The site on this target, an AbiV family abortive infection protein from Flavobacterium, poses a mixed chemical problem. Its helices offer greasy side chains interspersed with polar and charged ones, while a neighboring loop puts an acid, an amide and a tryptophan in a row. A binder has to cover the oily parts while giving the polar groups something in exchange for the water they lose.

Target sequence: MHYLEVDYRASSLNMVIKGLSSSIKEFQRSGEKNKWYDALFFLEDSEHIFGLAFIAFQNYINASIKDLTEQGGKQLQLEHYKHGDILPASGYTNIELIICLANYIKHKEDDNEEFHKHTKRVLSQFNLNTDKQCDITESAVFRGLDILDENWDLIAIKDSVLRWRKSAAAQILGTSDSGF

Starting nanobody: EVQLVESGGGLVQAGDSLRLSCTASGRTSSLRVMAWFRQAPGKEREFVSVIKWSSGSTDYADSVRGRFSISADSAKNTVYLQMNSLKPEDTAVYYCAVSERSFIDYFLVEFFMAHWGQGTQVTVSS

Structure prediction before any mutation:
Amino acid sequence: MHYLEVDYRASSLNMVIKGLSSSIKEFQRSGEKNKWYDALFFLEDSEHIFGLAFIAFQNYINASIKDLTEQGGKQLQLEHYKHGDILPASGYTNIELIICLANYIKHKEDDNEEFHKHTKRVLSQFNLNTDKQCDITESAVFRGLDILDENWDLIAIKDSVLRWRKSAAAQILGTSDSGF
Amino acid sequence: EVQLVESGGGLVQAGDSLRLSCTASGRTSSLRVMAWFRQAPGKEREFVSVIKWSSGSTDYADSVRGRFSISADSAKNTVYLQMNSLKPEDTAVYYCAVSERSFIDYFLVEFFMAHWGQGTQVTVSS
């Protein structure tokens, strides 16, 4: 399609996030039915699912930037993450936080190599744990969810990412005078 | 720290109503969620109701839905539990609790409670 305002990636993202949200609900049902399945089991199990959601958001965000700009590169990515919603008392957007949480979950199981400087900077600004070994209750995944959506609602977070895509398209295509 | 004081308990007859209050004092600016729990003799403590401080969003245990109503007066740092159509099985010590975390999923809500009140006895005679 010649017109890049059409978001052909949205339906796949919608389906993936719906499936991951349903998986979280299934773990919640297990806790409601089985007394041995307590909150710690839920957090251990669900961290992986929330982590996969952040990775899916990152892939969608970065691919959308490439679609809209027809370019690659980290500097360009960082520029366009800023079209997200500004988070209170931070100066960073929800998109910047999502990207850093995706990077956190991707690399928390790596050997003793430290996180990238930008990831550490963003996580530290939100007072999120930058250590790879921490109590599950203090994982940056769950503390990050507290910031992104007070109900940990993956559908609500996805909707905010889709709003970012519309804002990014308006900025990139509306200010790009490619015809003129 | 945070101090929680419950009041309003007592002895009532089945079918009566009662209103419980819980007032938070101390360092309250970071509180996000307030909740009621109850513990009947010989039973485990169970969730009753929860309210988000900022949005007024609420949830209830199935056993009280439609009979109990939670509300808040943020100016007074106070949460209320209006208990209508009381039954003998509602007999318990009622506790209020608060959290600085915003997640209020029924399954997890007790796990994230940071501060608890002393409790107030509610007794419903048949």

The structures and binding effects described here are all computed, not measured. Residues are numbered sequentially along each chain, without an antibody numbering scheme. The nanobody reaches the site mainly through its CDR3 loop, with help from CDR2. Each variant is built on and compared with the template, the best design so far.

Problem: What does the acid-rich combination S55D+S102D+D105E+F112S do?

Solution: It is predicted to diminish binding sharply, leaving no reliable pose. In the template, S55 in CDR2 grazes target E150. In CDR3, S102 hydrogen-bonds to that glutamate's backbone, D105 hydrogen-bonds to target Q28, and F112 rests on target W152. New acids may repel E150, and serine offers little to a tryptophan, but these effects cannot be separated.

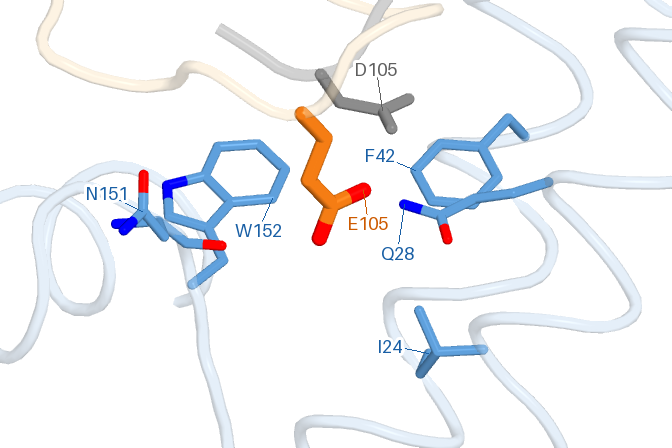
D105E near target Q28, N151 and W152, with the variant overlaid on the earlier pose, the old side chain gray, the new one orange and target residues blue. The close-ups each come from a single predicted structure, whose polar contacts are dashed; some don't hold up in repeat predictions, and the text doesn't count them.

Problem: How does I104R, in CDR3, compare?

Solution: This edit is predicted to diminish binding severely. I104 only brushes target N151, yet with arginine the model cannot settle on a pose. So faint a contact does not explain the loss; perhaps isoleucine helps shape the loop.

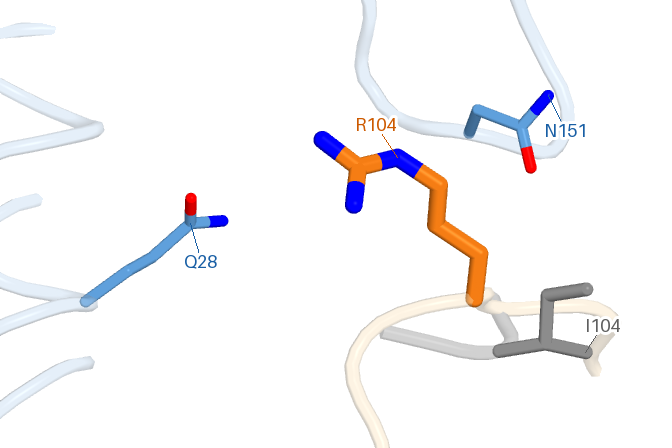
I104R beside target Q28 and N151.

Problem: What comes of adding a hydroxyl in CDR3 with F111Y?

Solution: Predicted binding is essentially unchanged, so the template stays. F111 lies against target A39, L40 and T137. Tyrosine trades L40 for L43, and binder F112 picks up T137, apparently an even exchange.

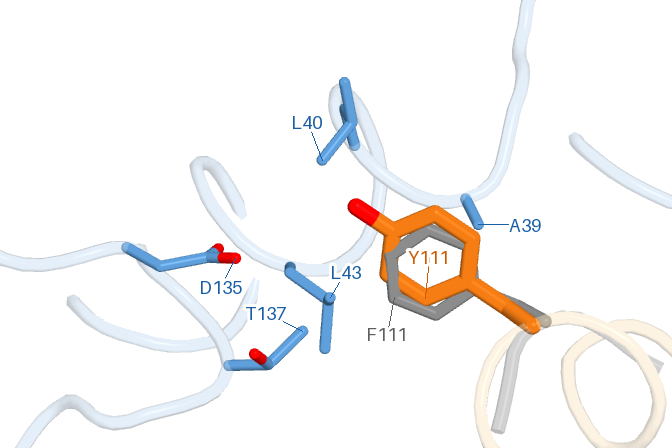
F111Y among target A39, L40, L43 and T137.

Problem: What about S55Y+R101N?

Solution: Together they are predicted to diminish binding greatly, and no dependable pose emerges. In CDR3, R101 forms a salt bridge with target D146 and a hydrogen bond to the target's T137 backbone, while pressing against the like-charged target R143. Asparagine is shorter and neutral, and tyrosine adds bulk near target E150. Either could be responsible.

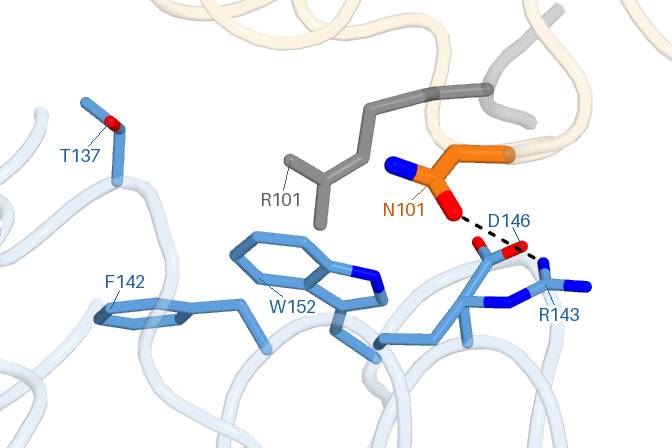
R101N near target T137, R143 and D146.

Problem: How does swapping a ring for a branched chain, F111L, play out?

Solution: Leucine is predicted to boost binding, and this variant becomes the template. It keeps phenylalanine's contacts with target A39, L40 and T137 and adds L43, while binder F112 gains T137. Leucine seems to fit this largely aliphatic helix face better than either ring.

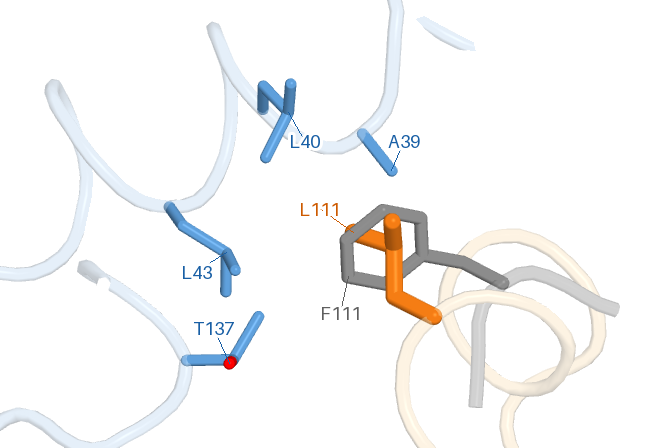
F111L among target A39, L40, L43 and T137.

Problem: What happens when CDR3 takes F103W+F107L?

Solution: The pair is predicted to diminish binding. Tryptophan keeps F103's contact with target W152 but exchanges N151 for Q28. Leucine touches the same target residues as F107: G31, D38, A39 and F42. Elsewhere, binder K52 stops packing against target E150, and binder Y106 loses a hydrogen bond to target E32. The loops may be seated less well, though neither edit can be singled out.

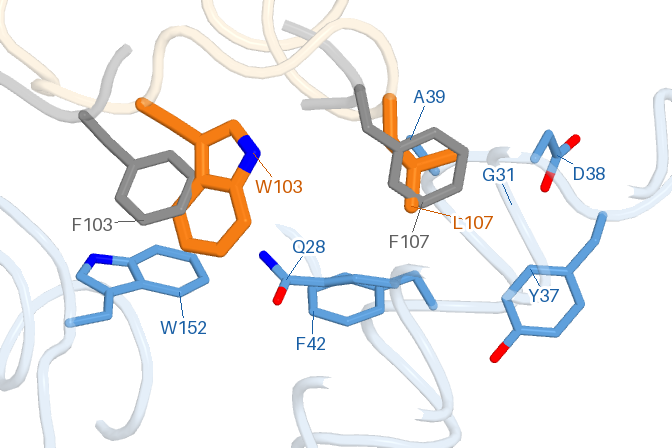
F103W and F107L with target Q28, G31, D38, A39, F42 and W152.

Problem: Where does S102D+F103Y+Y106W+F112W lead?

Solution: These edits are predicted to diminish binding steeply, with no trustworthy pose. All alter residues that touch the target: S102 at E150, F103 at N151 and W152, Y106 at E32, and F112 at T137 and W152. Larger rings might crowd the interface, and aspartate again lands beside an acid, but the cause is unresolved.

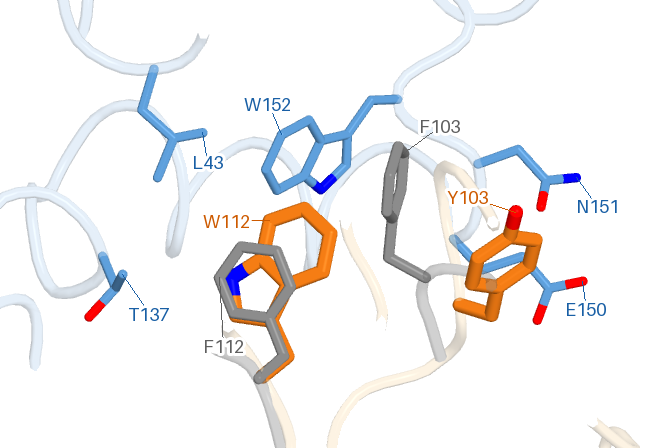
F103Y and F112W near target L43, T137, E150, N151 and W152, with the variant overlaid on the earlier pose.

Problem: And R101S+F103L+L111Y+F112L?

Solution: The set is predicted to diminish binding heavily, and the model finds no convincing placement. Serine cannot reproduce R101's reach to target R143 and D146, both rings that flank target W152 become leucines, and position 111 reverts to an aromatic. Several smaller losses may be adding up.

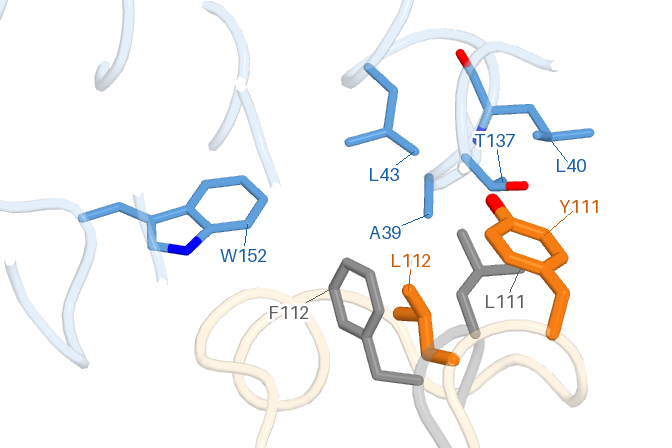
L111Y and F112L near target A39, L40, L43, T137 and W152.

Problem: How does F103L+L111K fare?

Solution: It is predicted to diminish binding drastically, leaving the pose uncertain. Lysine brings a charge to where L111 meets target A39, L40 and L43, and burying a charge is usually costly. Losing the F103 ring beside target W152 could matter too.

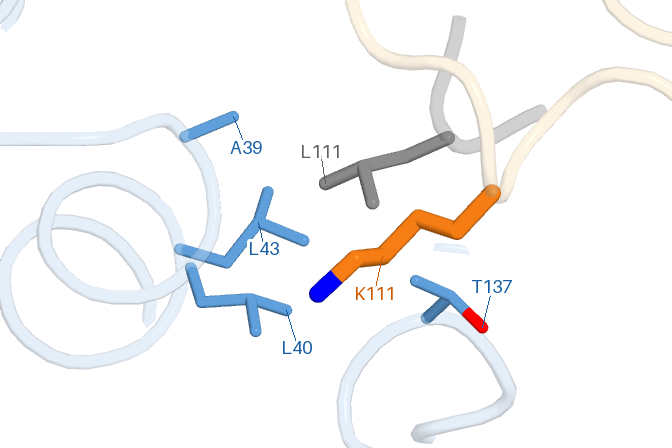
L111K by target A39, L40, L43 and T137, with the variant overlaid on the earlier pose.

Problem: What follows from the CDR3 pair R101L+L108V?

Solution: The combination is predicted to diminish binding by a wide margin. L101 packs against target R143 and D146 without arginine's polar bonds. L108 rests on target A39 and F42, but the shorter valine finds no lasting contact. Binder Y106 also leaves target E32, and binder L111 leaves target T137. Binder E100 gains a salt bridge to target R143, and binder S102 a backbone hydrogen bond with target D146, apparently too little to offset the looser grip elsewhere.

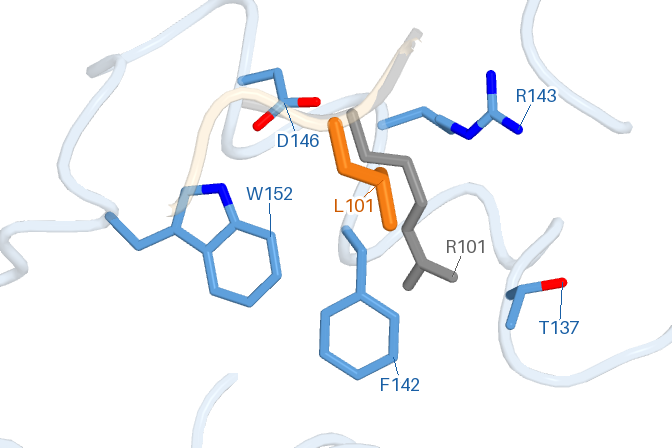
R101L near target T137, R143 and D146, with the old binder overlaid on the new pose.

Problem: What is the effect of K52R+R101L+F103Y+D105N?

Solution: This set is predicted to boost binding, and all its edits enter the template. In CDR2, R52 keeps lysine's salt bridge to target E150 and hydrogen bond to N151, and adds a hydrogen bond to the E150 backbone. L101 again packs against target R143 and D146, without placing like charges together. Y103 stays on target N151 and W152, and both it and binder S102 gain backbone hydrogen bonds with target D146.

Meanwhile, N105 only skims target Q28 and E32, and binder Y106 loses its hydrogen bond to E32. No edit can claim the gain alone, but the arginine at 101 is evidently replaceable in this setting.

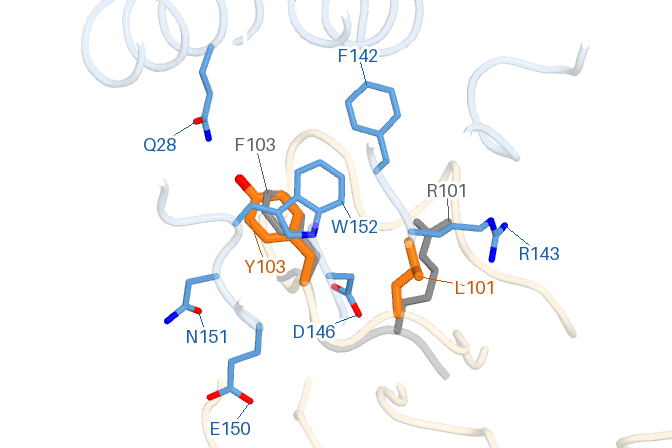
R101L and F103Y with target R143, D146, E150, N151 and W152.

Problem: What does R52Q do in CDR2?

Solution: Glutamine is predicted to diminish binding, so arginine stays. The salt bridge and hydrogen bonds to target E150 and N151 disappear, leaving a glancing touch on E150. This lone edit suggests that the acidic loop favors a long, positively charged partner.

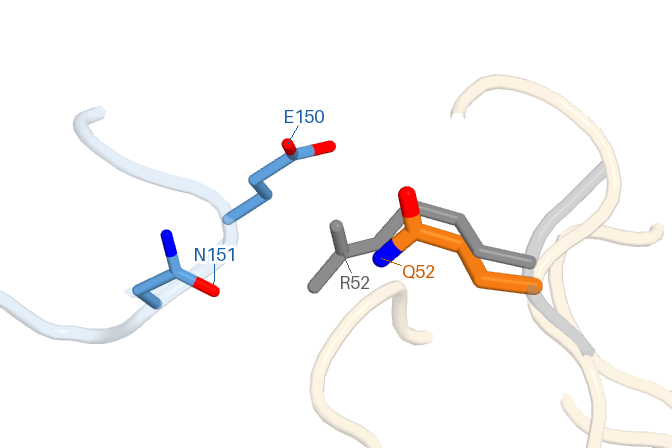
R52Q beside target E150 and N151.

Problem: How about R52M+Y103L+L108Y+F112T?

Solution: The variant is predicted to diminish binding profoundly, and no credible pose remains. Methionine cannot form a salt bridge with target E150, and the rings at 103 and 112 no longer flank target W152. Tyrosine may also be too large where L108 nestles among target A39, F42, L43 and W152. Their individual shares are unknown.

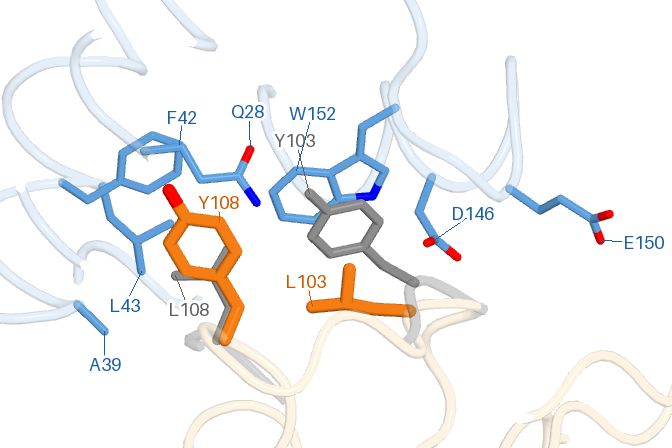
Y103L and L108Y near target A39, F42, L43, D146 and W152, with the variant overlaid on the earlier pose.

Problem: What does V33L+L108V bring?

Solution: These edits are predicted to boost binding, and both join the template. Position 33, in CDR1, has no persistent target contact with either side chain. V108 keeps target F42 and L43 but gives up A39 and W152. Binder Y106 regains its hydrogen bond to target E32, and binder F107 reaches target Q28. CDR3 may be settling differently, though the contacts cannot say which edit helps. L108V also appears in an earlier steep loss, so its companions probably matter.

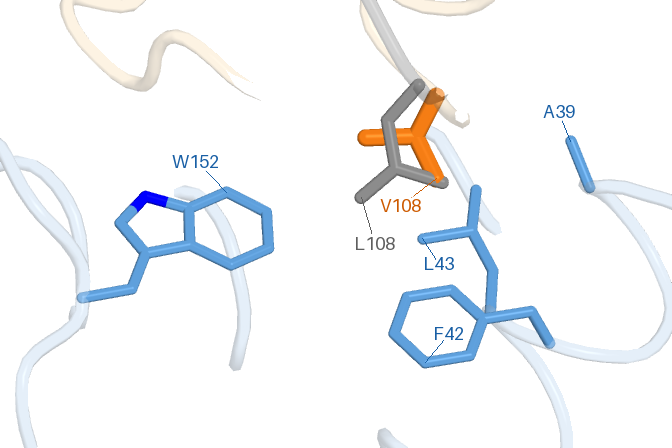
L108V with target A39, F42, L43 and W152.

Problem: What changes with F112L alone?

Solution: Predicted binding holds about level, and the template keeps phenylalanine. F112 packs against target L43, T137, F142 and W152, whereas leucine merely grazes L43 and T137. Binder Y103 loses its backbone hydrogen bond with target D146, but binder L101 gains target W152 and binder L111 gains target L43. Those neighbors may make up the difference.

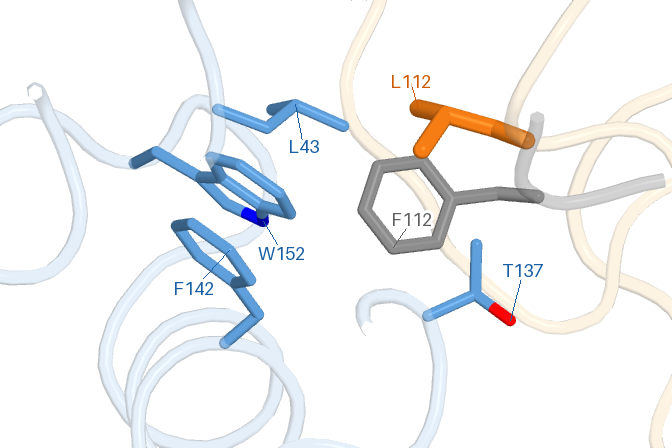
F112L near target L43, T137, F142 and W152.

The best design carries V33L+K52R+R101L+F103Y+D105N+L108V+F111L. Its modelled interface is confident, and it is predicted to bind far better than the starting nanobody.

Final sequence: EVQLVESGGGLVQAGDSLRLSCTASGRTSSLRLMAWFRQAPGKEREFVSVIRWSSGSTDYADSVRGRFSISADSAKNTVYLQMNSLKPEDTAVYYCAVSELSYINYFVVELFMAHWGQGTQVTVSS

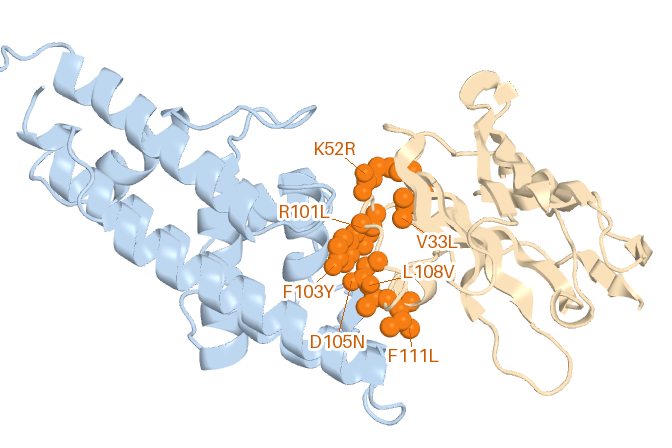
The final complex, with the target pale blue, the binder pale orange and side chains that differ from the start as orange spheres.

The predictions favor a hydrophobic CDR3 surface with polar anchors around it. On the target's A39, L40, F42 and L43 patch, that means leucine at binder position 111, supported by F107 and a compact V108. Target W152 is flanked by binder Y103 and F112, although leucine is tolerated at 112. The target's E150 and N151 favor a positive hydrogen-bond donor at binder position 52. Beside target R143 and D146, leucine at 101 works in the right company, with backbone hydrogen bonds linking binder S102 and Y103 to D146. Binder N105 and Y106 supply hydrogen bonds to target Q28 and E32.

The predictions argue against glutamine at binder position 52 and arginine at 104. More tentatively, since these appear only in combinations, they disfavor acids beside target E150, lysine at binder position 111, and losing the ring at 103.